# Antibody Fv variants against small, acid-soluble spore protein I

This site on small, acid-soluble spore protein I posed a problem of mixed chemistry. Its largely helical surface carried lysines and aspartates, which call for partners of opposite kinds, alongside glycines, which offer only backbone. All structures and effects described here came from a structure prediction model, and real binding may differ.

Target sequence: MPITMDLRQAIVHKVHGKSEADLTDMIIGSVDGPEAALPGLGVILEIAWKHMSPNQQQDFVHLAHEQIDKIKPVPLT

Starting Fv: VH: QVQLVQSGAEVKKPGASVKVSCKAFGYTFTDYAIHWVRQAPGQGLEWVGWIVARNGYTKYAQKFQGRVTMTRDTSISTAYMELSRLRSDDTAVYYCARSRPGYIDQPLDVWGQGTMVTVSS VL: DIQMTQSPSSVSASVGDRVTIACRASQDISDELNWYQQRPGKAPQLLIYAASSLQSGVPSRFSGSGSGTDFTLTINSLQPEDFATYYCQQDYSTPWTFGGGTKLEIK

This is the structural model for those sequences.
Amino acid sequence: MPITMDLRQAIVHKVHGKSEADLTDMIIGSVDGPEAALPGLGVILEIAWKHMSPNQQQDFVHLAHEQIDKIKPVPLT
Amino acid sequence: QVQLVQSGAEVKKPGASVKVSCKAFGYTFTDYAIHWVRQAPGQGLEWVGWIVARNGYTKYAQKFQGRVTMTRDTSISTAYMELSRLRSDDTAVYYCARSRPGYIDQPLDVWGQGTMVTVSS
Amino acid sequence: DIQMTQSPSSVSASVGDRVTIACRASQDISDELNWYQQRPGKAPQLLIYAASSLQSGVPSRFSGSGSGTDFTLTINSLQPEDFATYYCQQDYSTPWTFGGGTKLEIK
């Protein structure tokens, strides 16, 4: 077994036991933050998503879809 | 050479306000949070609060809530702390220090030189 | 709030000695514990982060250990520049809190 923790498990270690207030601080500090903060937001979303109702999931996707379409992508080339 | 440079010493009367600045050099200011930590003469270190440079999100220690305001100006890579309704026990050196915000745990790895604030009648 | 208790509050030692400083958190803070050195009249400087990770540029005679509630800073083969005050600090939960400090003095 590897001695080092995978990225998902490293993030779980950082958020485990944190209060809702501390999680809020971590999320807000990561929004629009450096690229290295993106996996943390992803893991938190993944955990929450698995416990959302179908309606909550649909509301989330609807909001994301509407807001993503307002973002103009930076050209790749 | 990553550096935080603070404004000069201040002498204030009780009831006044003070605003201390902290200018960042040598790194991407918006990738970090700026914390304020104070130290009364001969005493230990006390965390006042933080501001996330990118979005302006603040968190204050409860004892300062309602008296402290932290702001920043990203165009000049500068953070500010304003403490109002000063009293003699606010006399301290005020340090700014940076950390990574969010899930990337970084300690307070760079500190400003400190700003002495003296409150006396 | 998480209380950080340092011991001893002061220690006298000679150049070449090994010194151990303890820090205890009032609750489990995992490995989210940092150590700082403060020389008289100077800002604190980071020594150790995440309980045991040595900051770049810090001499290897400094080491940190512990997790949960009990943490230790060790200085092997004390040098003249090591006479300072040392603080532990938790970054597990706001408000960030510091230990009361340990003043290391020359004997």

Residues are numbered sequentially along each chain, without an antibody numbering scheme. In the starting model, heavy-chain W50, Y57 and K59 surrounded target D25, while CDR-H3 lay against target G29, A36 and G40. Heavy-chain D105 and light-chain D31 formed salt bridges with target K14, and light-chain E32 formed one with target K18. Each variant was made from the incumbent, the best design up to that point, and compared with it.

Variant 1. Light-chain S93K, in CDR-L3, was far inferior by the score and was dropped. Serine had made a hydrogen bond to target D22, whereas lysine could not be placed reliably. A positive charge might seem a natural partner for aspartate, but lysine was perhaps too long for a spot where a short hydroxyl already reached.

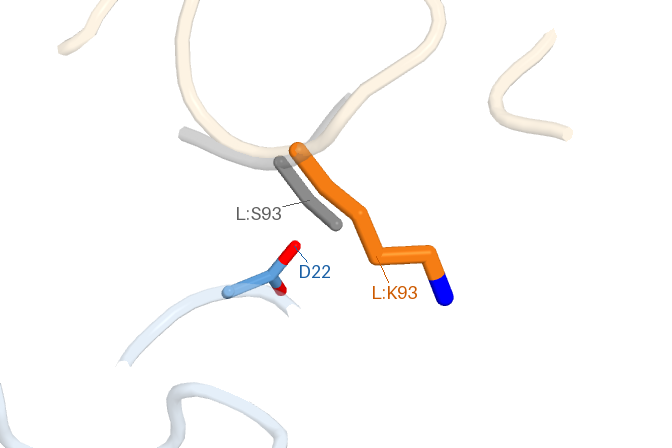
Light-chain S93K beside target D22, with the old side chain in gray, the new one in orange and the target in blue. In every panel, a dashed line is a polar contact in that particular model; the description keeps to bonds found in a majority of the models.

Variant 2. Heavy-chain I104V, in CDR-H3, left computed binding about level, and the incumbent stayed. Isoleucine had rested against target A36, while valine, one carbon smaller, only grazed target K14. The lost nonpolar contact had apparently contributed little in its isoleucine form.

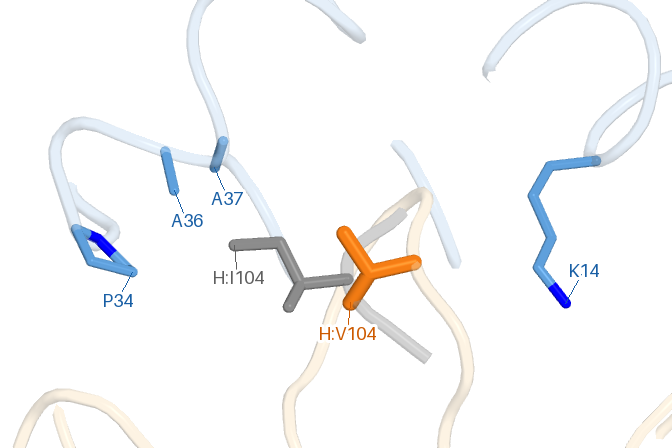
Heavy-chain I104V with target K14, P34, A36 and A37.

Variant 3. Heavy-chain Y57H/I104L with light-chain T94S was predicted to be harmless but no help, and was not kept. In CDR-H2, histidine retained the tyrosine's packing against target I28 but lost its hydrogen bond and packing with target D25. Leucine met target A36 as isoleucine had. Light-chain S94 made a hydrogen bond through its backbone to target D22, which threonine had only brushed. Gains and losses may have cancelled.

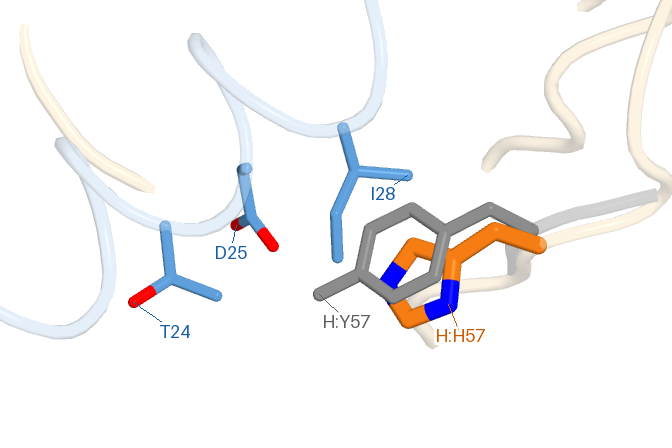
Heavy-chain Y57H with target T24, D25 and I28.

Variant 4. With heavy-chain R54T/D105Y and light-chain E32Q, the modelled interface deteriorated sharply, and the incumbent stood. None of the new residues had a dependable position. The arginine had hydrogen-bonded to the backbone of target D32, and the two acids had paired with target K14 and K18. Removing negative charge opposite both lysines was a plausible cause, although it could not be separated from the loss of arginine or the added bulk of tyrosine.

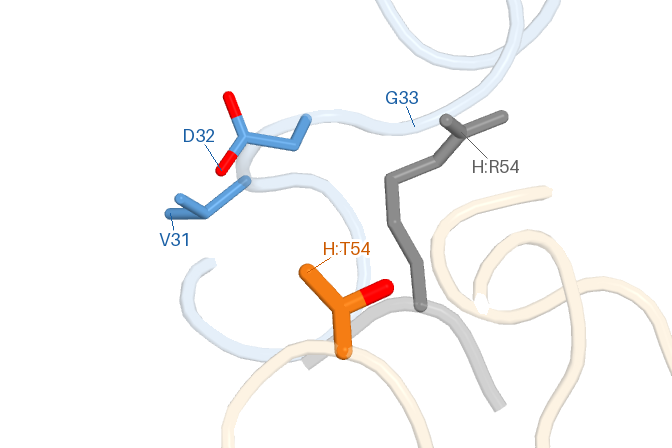
Heavy-chain R54T with target V31, D32 and G33.

Variant 5. Light-chain Y92K, in CDR-L3, sent computed binding down and was discarded. Tyrosine had lain against target K18, and the model gave no trustworthy placement for its replacement. An aromatic ring can cover the hydrocarbon part of a lysine, so the mutation probably exchanged useful packing for a positive charge in an already basic patch.

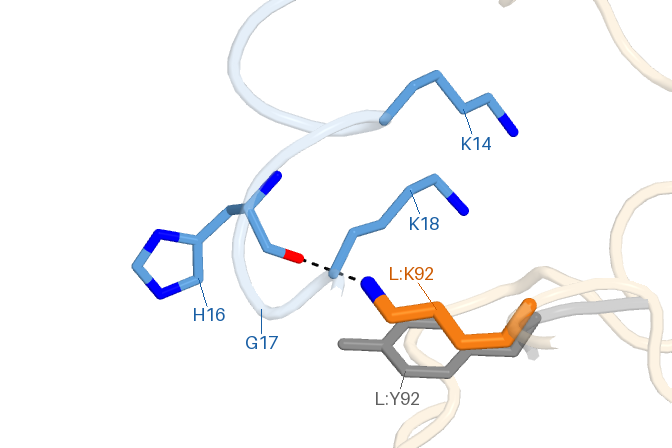
Light-chain Y92K with target K14, H16, G17 and K18.

Variant 6. Heavy-chain I104L alone was superior by the score and became the incumbent. Both isomers packed against target A36, but light-chain E32 now also touched target K14 and formed a salt bridge with it. Leucine branches farther from the backbone, which may have let the neighbouring loops settle differently. The result suggested that the other mutations in variant 3 had masked a benefit.

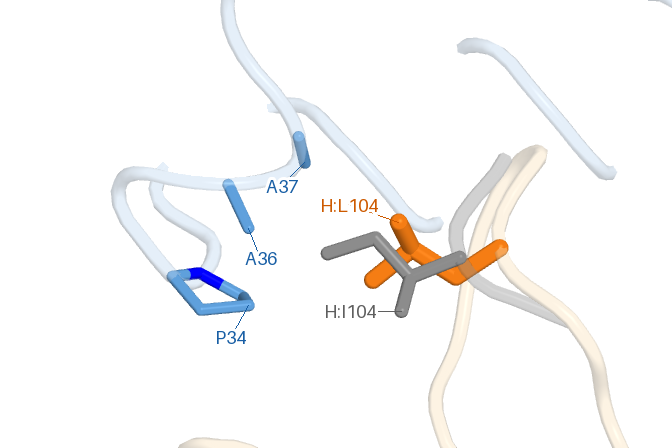
Heavy-chain I104L with target P34, A36 and A37.

Variant 7. Heavy-chain R54H/D105N with light-chain E32D scored about even with the incumbent and did not replace it. Histidine hydrogen-bonded to the target backbone at G29, V31 and D32, where arginine had bonded only at D32. Asparagine gave up the salt bridge to target K14, but light-chain D32 still paired with target K14 and K18. Heavy-chain P101 also gained contact with target P34, and the backbone of light-chain Y92 bonded to target K18. These additions may have offset the lost charge pair.

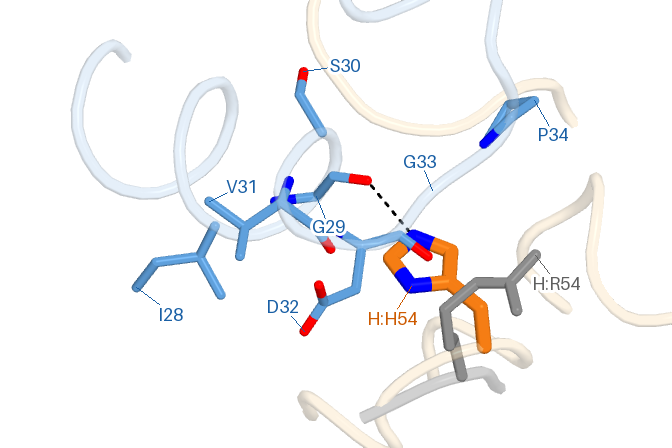
Heavy-chain R54H with the target segment from I28 to P34.

Variant 8. On its own, heavy-chain R54H made no appreciable difference to computed binding, so arginine stayed. Hydrogen bonding moved from the backbone of target D32 to that of G29 and V31. The ring packed against target D32 and G33, and heavy-chain P101 again reached target P34. In this background, the two ways of engaging the target loop seemed equivalent.

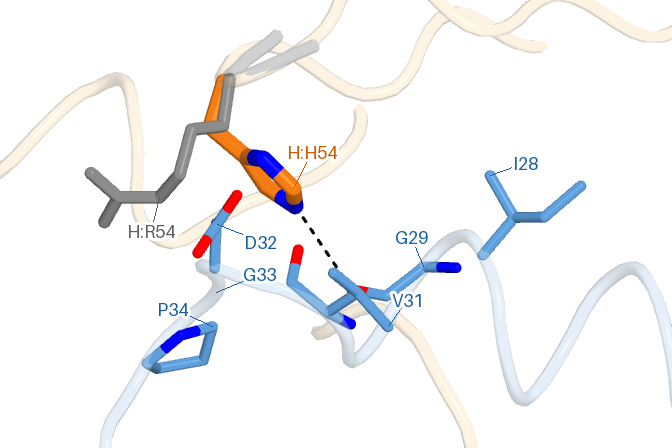
Heavy-chain R54H with target G29, V31, D32, G33 and P34.

Variant 9. Heavy-chain L104K was predicted to be harmful, and leucine was retained. Lysine still lay against target A36, but light-chain E32 lost its packing and salt bridge with target K14. The hydrocarbon stem of lysine could apparently stand in for leucine locally, while its charge may have disturbed the nearby ion pairs.

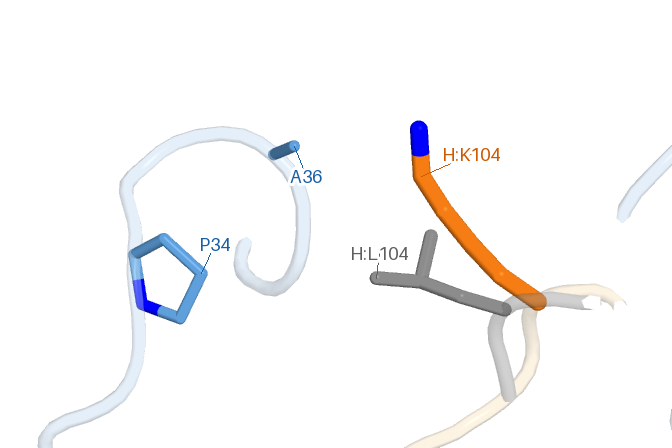
Heavy-chain L104K with target P34 and A36.

Variant 10. After heavy-chain G102P, in CDR-H3, the modelled interface neither improved nor deteriorated noticeably, and the incumbent held. Proline packed against target M26 and G29, which glycine had scarcely reached. However, heavy-chain W50 came off target D25, heavy-chain P101 came off target G29, and heavy-chain R54 and N55 found new partners along the target backbone. The rigid ring seemed to redistribute contacts without net benefit.

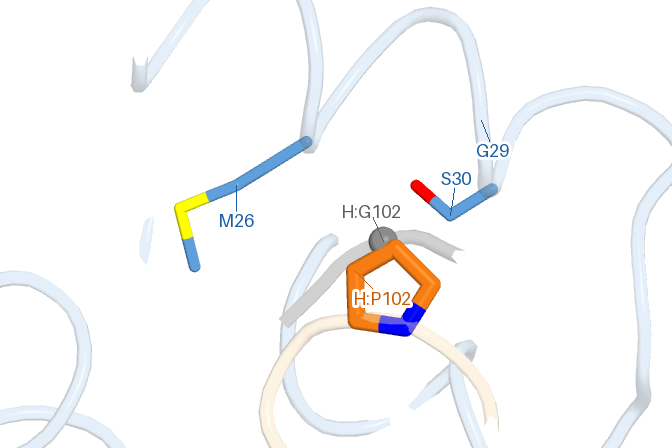
Heavy-chain G102P with target M26, G29 and S30.

Variant 11. Heavy-chain A33Y/Y103F with light-chain Y92F raised computed binding, and all three mutations were carried forward. In CDR-H1, the new tyrosine covered target G29, where alanine had made no lasting contact. Heavy-chain Y103 had touched target I11, A37 and G40 and hydrogen-bonded to the backbone of A36 and G40. Phenylalanine instead sat among target V15, M26, I27, S30, G40, L41 and I44, a mostly hydrophobic pocket suited to a ring without a hydroxyl. Light-chain F92 traded a hydrogen bond to the backbone of target G17 for packing there, and stayed against target K18. Heavy-chain V52 also met target G29, as heavy-chain P101 moved to target P34. Filling the pocket was an attractive explanation, but no variant isolated it.

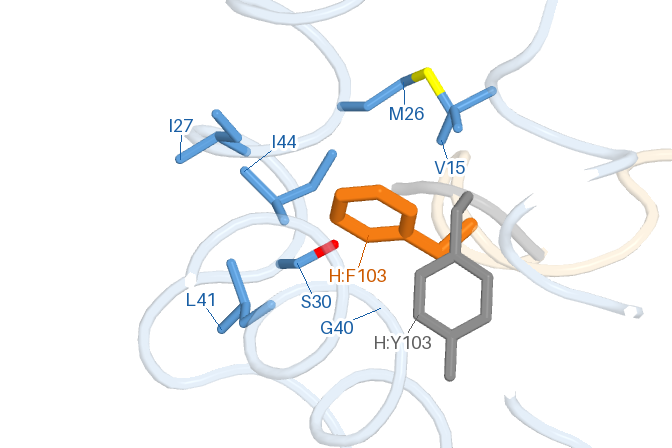
Heavy-chain Y103F with target V15, M26, I27, S30, G40, L41 and I44.

Variant 12. Heavy-chain P101D was neutral by the score and was not adopted. Aspartate lay against target A37 rather than P34. Heavy-chain D31 also left target P34, and heavy-chain Y33 and V52 left target G29. New hydrogen bonds from heavy-chain R54 and N55 to the backbone of target G33 and G29 may have made up for the lost packing.

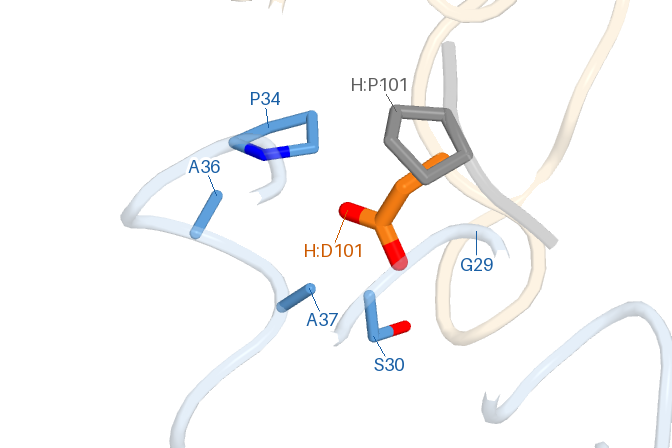
Heavy-chain P101D with target G29, S30, P34, A36 and A37.

Variant 13. Heavy-chain D31P/Y33L with light-chain F92R was inferior by the score, leaving the incumbent in place. Proline kept the contact with target P34 and added G33, but leucine lost the tyrosine's hold on target G29. Arginine hydrogen-bonded to the backbone of target H13 and H16, yet brought its positive charge close to target K18. Repulsion there would fit the earlier result with lysine, although the missing ring over target G29 could also have mattered.

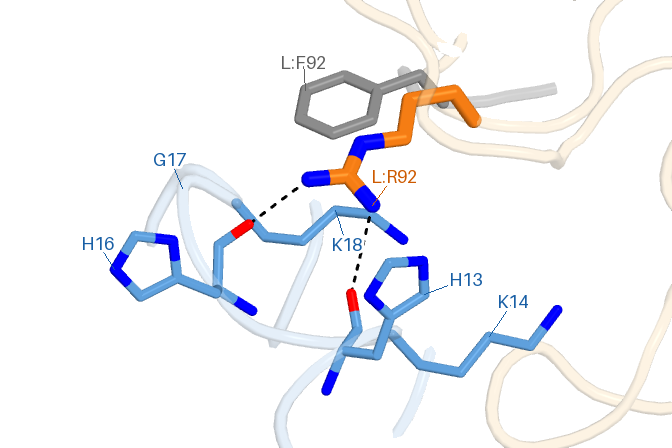
Light-chain F92R with target H13, K14, H16, G17 and K18.

Variant 14. Heavy-chain R54H, made in the incumbent from variant 11, improved the modelled interface and was kept. Histidine hydrogen-bonded to the backbone of target V31 instead of D32, and extended the packing from target D32 to G33. The same mutation had been neutral in variant 8. The compact ring may have fitted better once heavy-chain Y33 and V52 lay over target G29, but the contacts alone did not explain the difference.

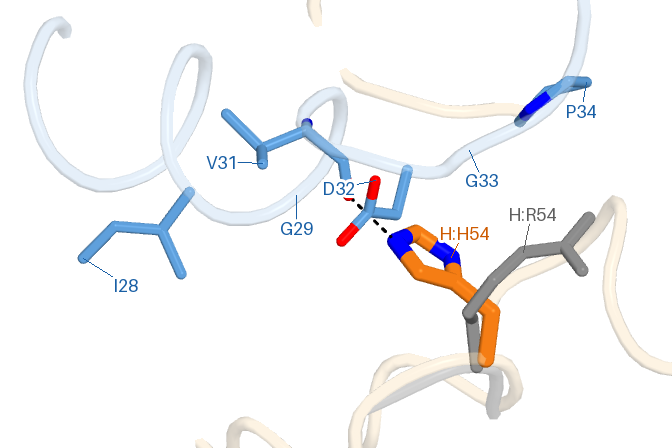
Heavy-chain R54H with target I28, G29, V31, D32, G33 and P34.

Variant 15. Heavy-chain V52T/N55L/F103L was predicted to be very harmful and was rejected. Threonine barely reached target G29, against which valine had packed. Heavy-chain L55 touched target I28 but lacked the asparagine's hydrogen bond to its backbone. Heavy-chain L103 stayed in the pocket but lost target V15, I27 and S30. New contacts elsewhere, including a hydrogen bond from heavy-chain Y33 to the backbone of target D25, did not compensate. An underfilled pocket and the lost asparagine bond were both plausible causes.

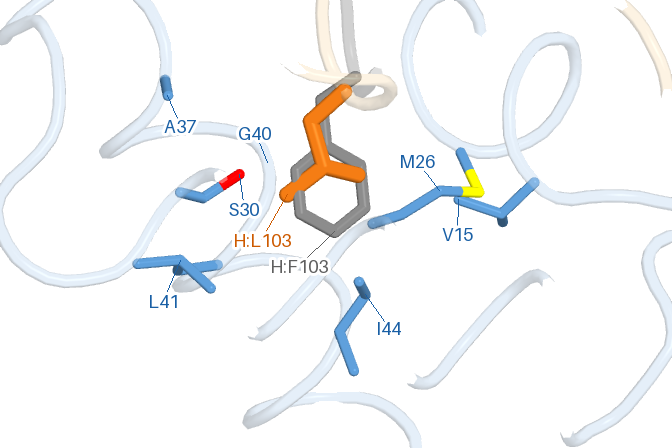
Heavy-chain F103L with target V15, M26, S30, A37, G40, L41 and I44.

The best design was variant 14, carrying heavy-chain A33Y/R54H/Y103F/I104L and light-chain Y92F. It was far superior to the start by the score, and its interface was predicted with moderate confidence.

Final Fv: VH: QVQLVQSGAEVKKPGASVKVSCKAFGYTFTDYYIHWVRQAPGQGLEWVGWIVAHNGYTKYAQKFQGRVTMTRDTSISTAYMELSRLRSDDTAVYYCARSRPGFLDQPLDVWGQGTMVTVSS VL: DIQMTQSPSSVSASVGDRVTIACRASQDISDELNWYQQRPGKAPQLLIYAASSLQSGVPSRFSGSGSGTDFTLTINSLQPEDFATYYCQQDFSTPWTFGGGTKLEIK

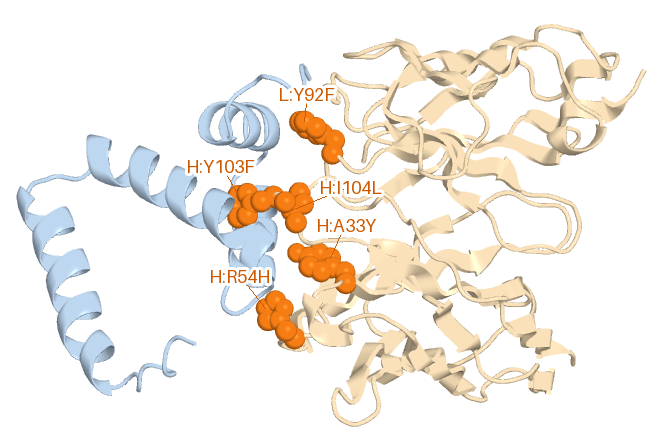
The final complex, with the target in pale blue, the binder in pale orange and the side chains that differ from the start as orange spheres.

The predictions favored a binder with a nonpolar centre: phenylalanine at heavy-chain 103 in the pocket around target M26, L41 and I44, and leucine at heavy-chain 104 against target A36. Aromatic rings at heavy-chain 33 and light-chain 92 covered target G29 and G17, though their benefit was seen only together with heavy-chain F103. The exposed target backbone was met by heavy-chain N55 and H54, the histidine helping only once those aromatic mutations were present.

Around that centre, the favored designs kept complementary polar groups: heavy-chain Y57 and K59 at target D25, a small hydroxyl at light-chain 93 for target D22, and acids at heavy-chain 105 and light-chain 32 facing target K14 and K18. The predictions argued against positive side chains at light-chain 92 and 93 or heavy-chain 104. On the less direct evidence of combined mutations, they also disfavored removing both acids at once or shrinking the side chain in the pocket.